# Tuning a minibinder against a YbaK-family protein

The target is a YbaK/aminoacyl-tRNA synthetase-associated domain-containing protein from Actinomycetes.

Target sequence: METQNNTYRKLIQLLKYHRARYRIIDHEPEGVTAIASELRGHALAAAAKSIVVAVKQKSAAPAHVLAVVSGVDRVDFESIRRMYGGTRAYFAPVTTAEDLAGSVSGTVLPFTFTDQMELIVDHNLLTHEEIFFNAARLDRSLALDTVDYQKIANPRIESIAQSG

The starting binder, 74 residues long: SDEEEALLKKRKKEWRKKQAERARLKARLKIVRAEYLAARASGAANLADVKEEFEDVRLDVYSAKLWLKVFPPQ

Backbone model:
Amino acid sequence: METQNNTYRKLIQLLKYHRARYRIIDHEPEGVTAIASELRGHALAAAAKSIVVAVKQKSAAPAHVLAVVSGVDRVDFESIRRMYGGTRAYFAPVTTAEDLAGSVSGTVLPFTFTDQMELIVDHNLLTHEEIFFNAARLDRSLALDTVDYQKIANPRIESIAQSG
Amino acid sequence: SDEEEALLKKRKKEWRKKQAERARLKARLKIVRAEYLAARASGAANLADVKEEFEDVRLDVYSAKLWLKVFPPQ
């Protein structure tokens, strides 16, 4: 409750500070990317699907990645595993994911506010003029200019989506 | 379109493959759970390794289940 409110406020504060071009879209609560895209009125391909991935490492605690792909894509866990030289890559346990993201499942931002996970964005998502995502709330989303997103979030850009 | 049909067919094939993987992982989980419990009861020298594999397979099962929810064939 209060953690979600904090994360939303951090996002808006960050976007306002950078004078980002964004629009607020209010809708009925929804956390499923495809359904939220229908409510927001845009192509699923322009939705940013944010997933917290854990990578098991031999002699260290798991690494965490905030993997962001287009709503039509699937995360390529093997690609992420290889980037980190890990033994396994998997969905982070729900409590770990929500703690790192500062919001509940379905509302995870394509931004990090912690140094405990690395933001990695698939290049296909960045081909759209705007990206759409739930803004750390189930009932509010943003449409954010993609150039502004890249400048502000400064993600590592890789090929982390399965083709298709 | 033909492109949309091909993508859907590919996605359904991948979905069925992931379902089969989840089933295999659940069967594997039963095995590794039993190995862990036996090693724990006997104080086996490899307890740490068996426990680690059990925990890893539990996470693999969880991850496969979530994959099926997050990446539907559409």

The target's site combines a hydrophobic patch (I51, V75, F77, Y90 and F91) with positively charged K49, K56, R74 and R88. The binder's second helix and the loop after it cover the patch, while its first helix reaches target R74 and the target's C-terminus.

All structures and binding effects here are computed predictions, not bench measurements. Each mutant is built on and compared with the reference, the best design so far. Swaps are always in the binder.

## 1. F71→M and P72→W

Problem: Binder F71 nestles against target I51, R74, V75 and F91, and the backbones of both swapped residues hydrogen-bond to R74. After these swaps, does predicted binding go down?

Solution: Yes, sharply. The mutant cannot be placed reliably on the target. The loop may need the ring's fit, the proline's stiffness or both.

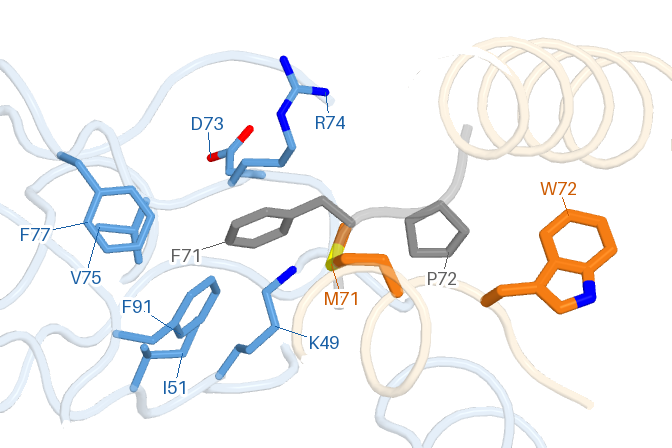
F71→M and P72→W near target I51, R74 and F91, with old side chains gray, new ones orange and target residues blue. Here and below, any dashes link polar atoms that lie close in one sampled model; only those that persist from model to model count as bonds in the text.

## 2. E52→L and D56→T

Problem: Binder E52 forms a salt bridge with target K56, and binder D56 with target K56 and R88. Does replacing both leave predicted binding unchanged?

Solution: No, it falls steeply, and no dependable pose emerges. Neither new side chain carries a charge to pair with those basic residues, a likely cause.

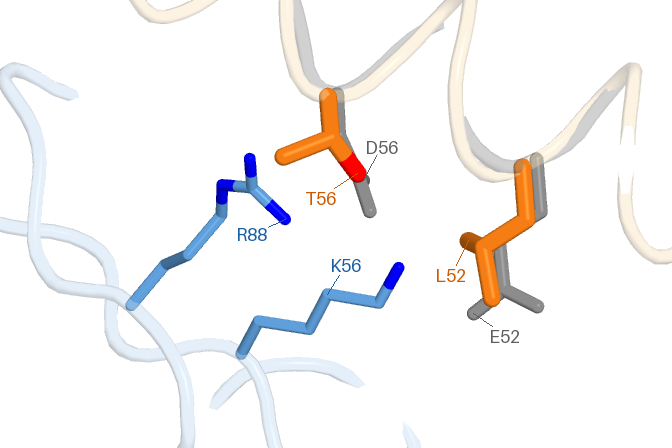
E52→L and D56→T laid onto the earlier pose, beside target K56 and R88.

## 3. E5→K

Problem: Binder E5, in the first helix, has no lasting contact with the target. If we reverse its charge, do we lose predicted affinity?

Solution: No, it stays about level, and the reference stands. The lysine finds no steady partner either, which probably explains the indifference.

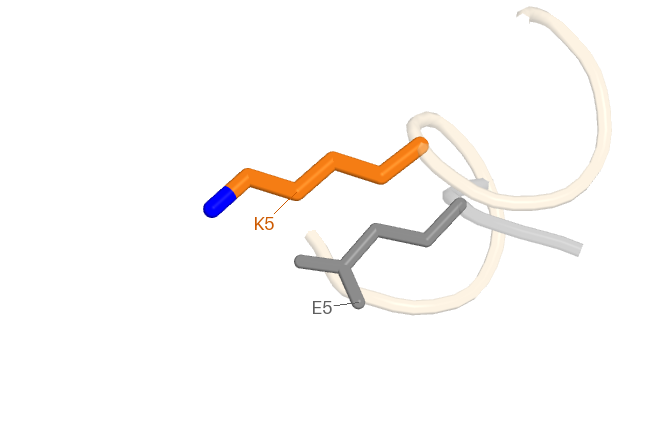
E5→K, with no target residue near enough to draw.

## 4. D56→E, L59→Q and D60→N

Problem: In the second helix, D56 pairs with target K56 and R88, L59 rests on target Y90, and D60 pairs with R88. Does modelled binding drop after these swaps?

Solution: Yes, by a lot, and the binder's placement becomes uncertain. Lengthening one acid, neutralizing another and making the leucine polar could each disturb the fit.

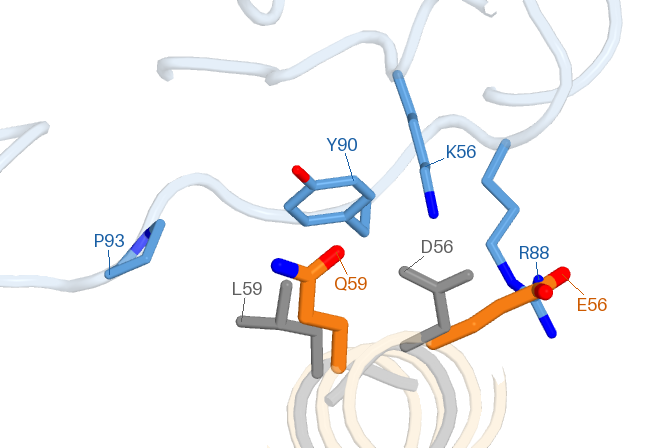
D56→E and L59→Q laid onto the earlier pose, near target K56, R88 and Y90.

## 5. D60→Y, L66→F and W67→E

Problem: Binder D60 pairs with target R88, L66 touches target F91, and W67 lies against target R74, F77 and F91. Is predicted binding unchanged by swapping all three?

Solution: No, it goes down, with no trustworthy pose to inspect. Removing a salt bridge and putting an acid against aromatic rings are both plausible costs.

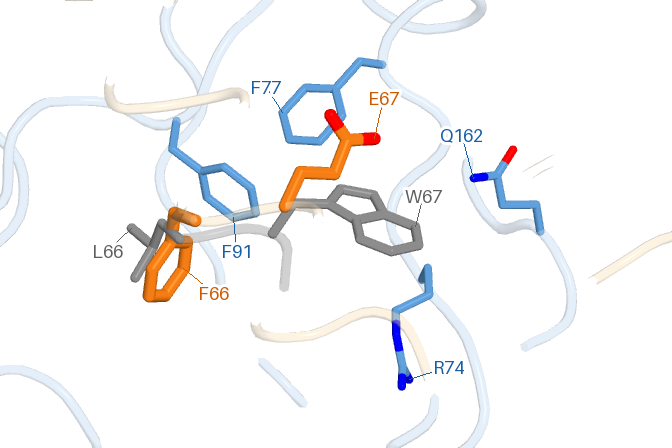
L66→F and W67→E near target R74, F77 and F91.

## 6. E5→K and L66→M

Problem: Binder E5 has no steady partner, while L66 leans on target F91. If we make both swaps, do we lose predicted affinity?

Solution: No, we gain it, and this mutant becomes the reference. M66 still meets target F91, while binder V70 and F71 add contacts with target I51 and F77, respectively, although binder E52 loses its salt bridge. Since E5→K did little alone, flexible methionine is the likelier contributor, perhaps by letting its neighbors settle.

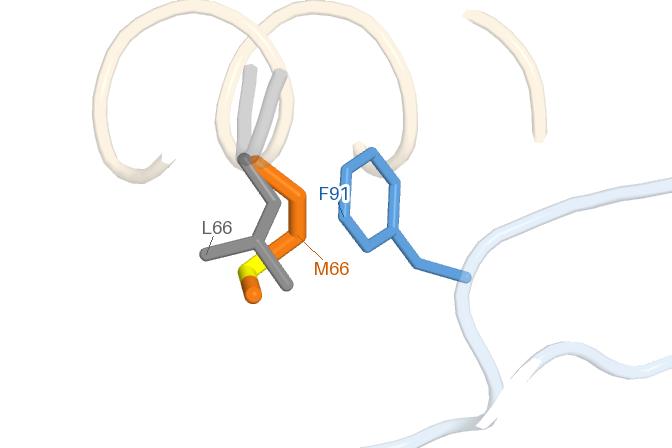
L66→M beside target F91.

## 7. K12→M and Y62→E

Problem: Binder K12 makes no lasting contact. Binder Y62 touches target F91 and P93 and hydrogen-bonds to the backbone of A92 and V94. After these swaps, does computed binding go down?

Solution: No, it stays roughly level, so neither is kept. Neither new residue holds on to the target, but binder L59 reaches target P93 and binder E52 regains its salt bridge, possibly offsetting the missing ring.

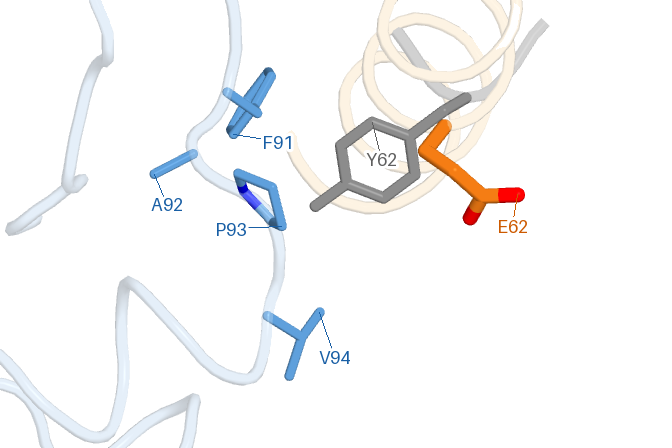
Y62→E near target F91, A92, P93 and V94.

## 8. S63→I

Problem: In the reference, second-helix S63 only grazes target Y90 and F91. Does isoleucine leave predicted binding unchanged?

Solution: No, binding goes up, giving a new reference. The binder shifts, with I63 against target R88 and Y90, and binder R11 letting go of target V72 and R74. The added hydrocarbon probably suits the tyrosine ring and the arginine's nonpolar stem.

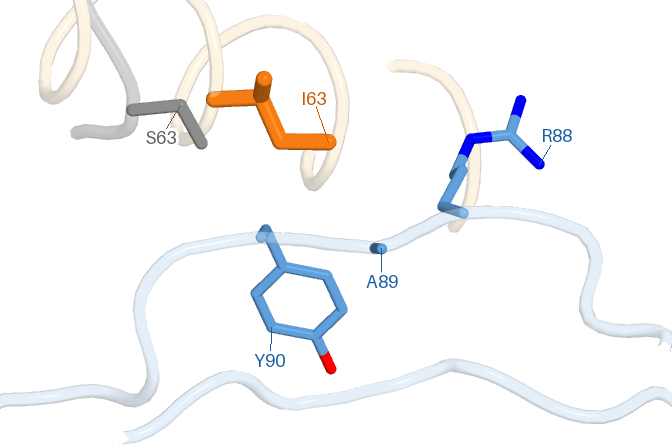
S63→I beside target R88, A89 and Y90.

## 9. L59→D and Y62→E

Problem: Binder L59 now touches target K56, R88 and Y90, while Y62 meets target Y90 and the backbone of F91. If we make both acidic, do we lose predicted affinity?

Solution: Yes, it falls a long way, and no reliable pose remains. The shifted arrangement may depend on nonpolar cover over target Y90.

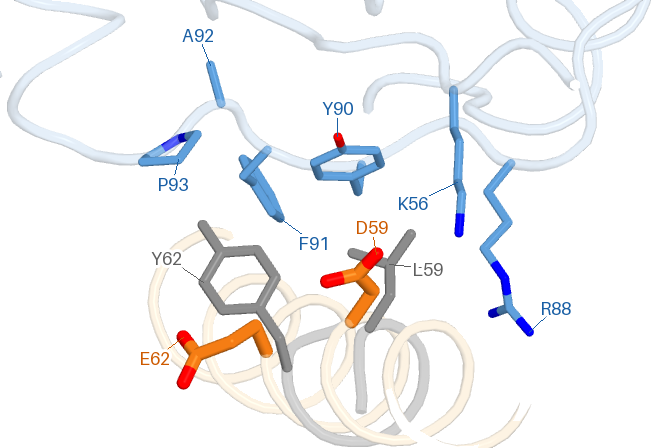
L59→D and Y62→E near target K56, R88, Y90 and F91.

## 10. L59→D

Problem: Here only binder L59, against target K56, R88 and Y90, is replaced. Does predicted binding go down?

Solution: Yes, heavily, again without a credible placement. Aspartate alone is enough to do the damage, suggesting that this reference relies on leucine's packing despite the positive charges nearby.

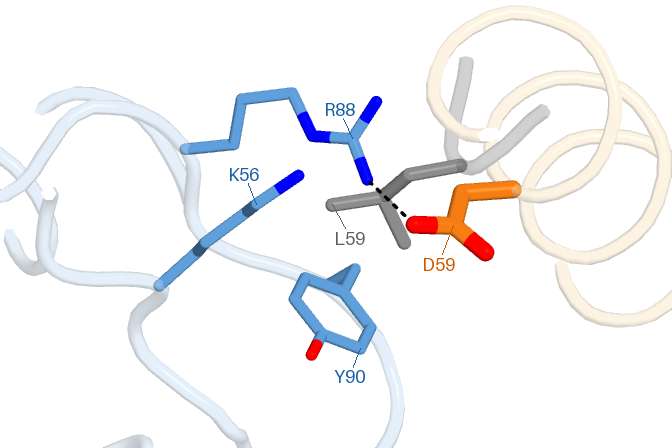
L59→D beside target K56, R88 and Y90.

## 11. D2→N, L59→D and I63→S

Problem: Binder D2 has no steady contact. Binder L59 and I63 both press on target R88 and Y90, with L59 also reaching target K56. Do these swaps leave modelled binding unchanged?

Solution: No, it rises, and all three enter the reference. The binder shifts again: D59 sits against target Y90, while S63 touches Y90 and F91 and hydrogen-bonds to the F91 backbone. Binder R11 recovers its contacts, and binder K10 bonds to target G164.

Aspartate's effect therefore depends on context. Serine probably permits a pose that accommodates it, though a contribution from D2→N cannot be excluded.

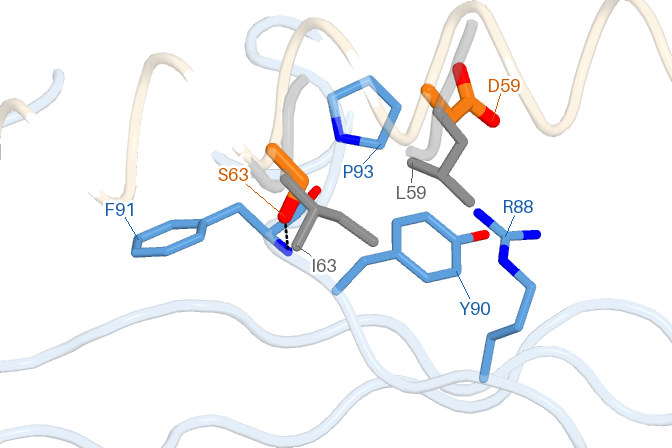
I63→S and L59→D near target R88, Y90 and F91, with the old binder laid onto the new pose.

## 12. S63→F

Problem: Binder S63 tucks against target Y90 and F91, bonding to the latter's backbone. If we put phenylalanine there, do we lose predicted affinity?

Solution: Yes, a great deal. The ring touches target F77, Y90 and F91, but the hydrogen bond disappears, as do both salt bridges to target K56. Isoleucine helped in an earlier background, so the trouble is probably the ring's bulk more than the missing hydroxyl.

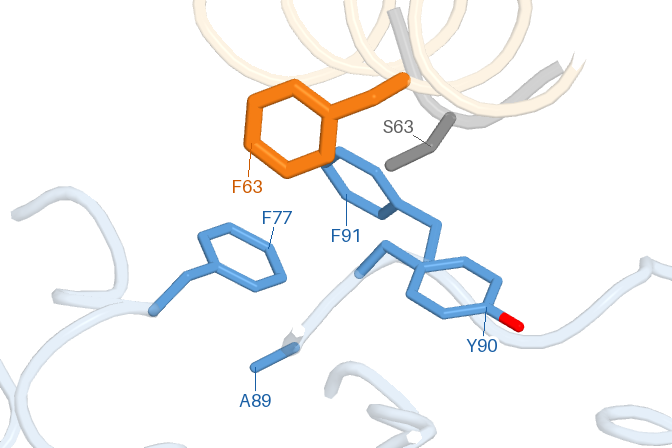
S63→F among target F77, Y90 and F91.

## 13. S63→I and V70→K

Problem: Binder S63 meets target Y90 and F91. Binder V70 also touches F91, and its backbone bonds to target K49. After these swaps, does expected binding go down?

Solution: Yes, severely, leaving the pose unresolved. Lysine may be repelled by target K49, but the mutant also recreates the binder's D59 and I63 pairing from mutant 10, so V70→K cannot be singled out.

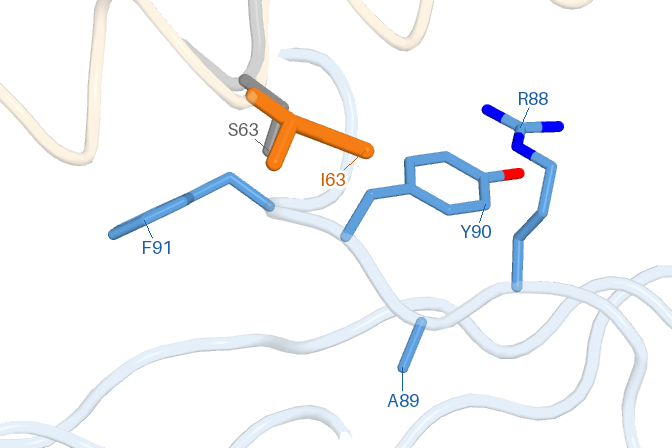
S63→I laid onto the earlier pose, near target R88, Y90 and F91.

## 14. P72→E

Problem: Binder P72, in the tail loop, just brushes target R74. Does glutamate leave predicted binding unchanged?

Solution: Yes, more or less, and the reference keeps proline. E72 forms no lasting contact, even with target R74, so this side chain seems to matter little.

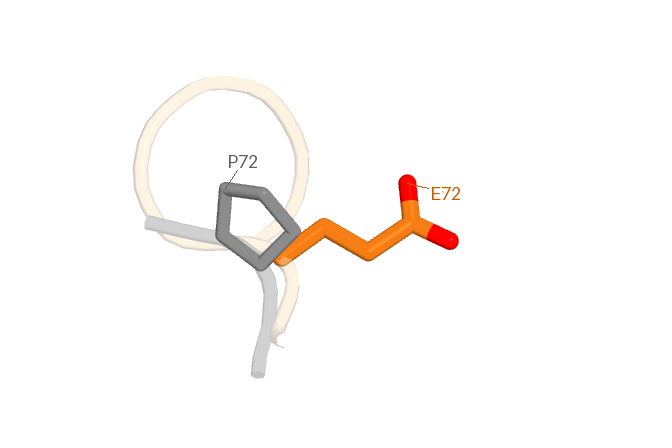
P72→E, with no target residue close enough to show.

## 15. N46→D, Y62→E and V70→Y

Problem: Binder N46, in a loop, has no steady partner. Y62 rests on target P93 and V94, and V70 meets target F91 and K49. If we swap all three, do we lose computed affinity?

Solution: Yes, it falls sharply. D46 stays unengaged, E62 bonds to the backbone of target V94, and Y70 touches target F91 but loses the backbone bond to K49. Y62→E was tolerated in mutant 7, making bulky Y70 a suspect, though the background differs.

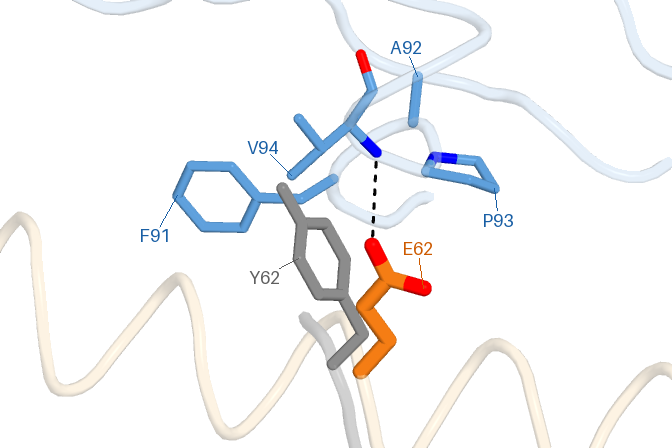
Y62→E beside target F91, P93 and V94.

## 16. R11→E, F71→I and P73→E

Problem: Binder R11 contacts target V72 and R74, F71 fits among target I51, R74, V75, F77 and F91, and P73 skims R74. Does predicted binding drop after these swaps?

Solution: Yes, steeply. The binder moves, E11 and I71 make only glancing contacts, and binder E14 loses its salt bridge to target R74. New hydrogen bonds from binder E73 to target T33 apparently cannot compensate.

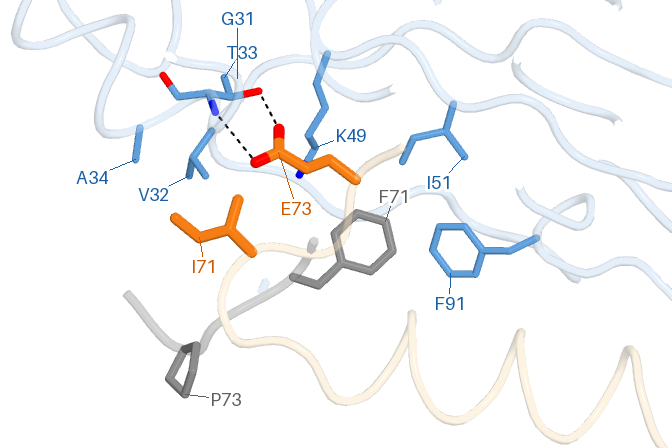
F71→I and P73→E near target V32, T33, A34 and K49.

## 17. K10→R, R11→Q and F71→D

Problem: Binder K10 and R11 bond to the backbones of target G164 and V72, respectively, while F71 sits in the hydrophobic patch. Do these swaps leave predicted binding unchanged?

Solution: No, it goes down. R10 only grazes the target's C-terminus, and Q11 touches target G164. D71 keeps contact with target R74 and gains a salt bridge to target K49, probably a poor trade for aromatic packing, although the first-helix swaps may also cost something.

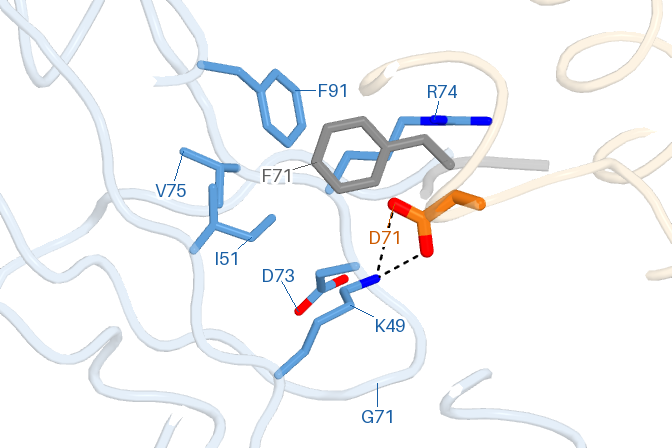
F71→D near target K49, I51, R74 and F91.

## What this target wants

The best design is mutant 11, predicted to bind far better than the start. It carries D2→N, E5→K, L59→D and L66→M.

Final sequence: SNEEKALLKKRKKEWRKKQAERARLKARLKIVRAEYLAARASGAANLADVKEEFEDVRDDVYSAKMWLKVFPPQ

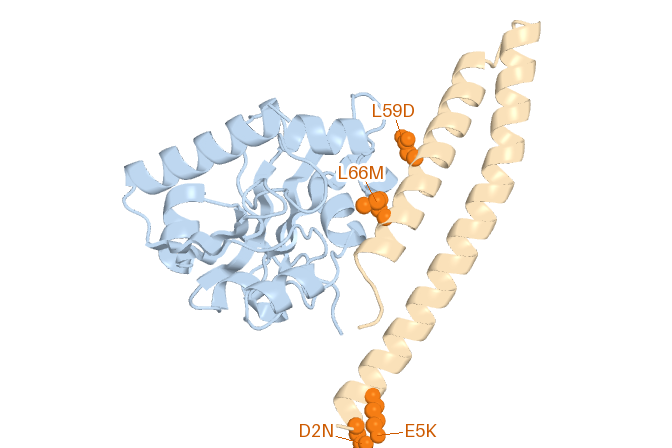
The final complex, with the target pale blue, the binder pale orange and side chains that differ from the start as orange spheres.

The predictions favor nonpolar cover around target F91: aromatics at binder positions 67 and 71, methionine at 66 and a compact valine at 70. They also favor acids at binder positions 52, 56 and 60, facing target K56 and R88. Much of this evidence comes from combined swaps, so it supports the groups more firmly than any one member. In the first helix, the best design keeps K10 on the target's C-terminus and R11 and E14 at target R74.

Binder positions 59 and 63 are best chosen together. The predictions favor isoleucine at 63 beside leucine at 59, or a small, hydrogen-bonding serine at 63 beside aspartate at 59. Binder positions 5 and 72 look permissive, and 62 does in one background. The modelled results argue against pairing D59 with I63, placing a large ring at 63, stripping away the acids, or trading the aromatics at 67 and 71 for charges.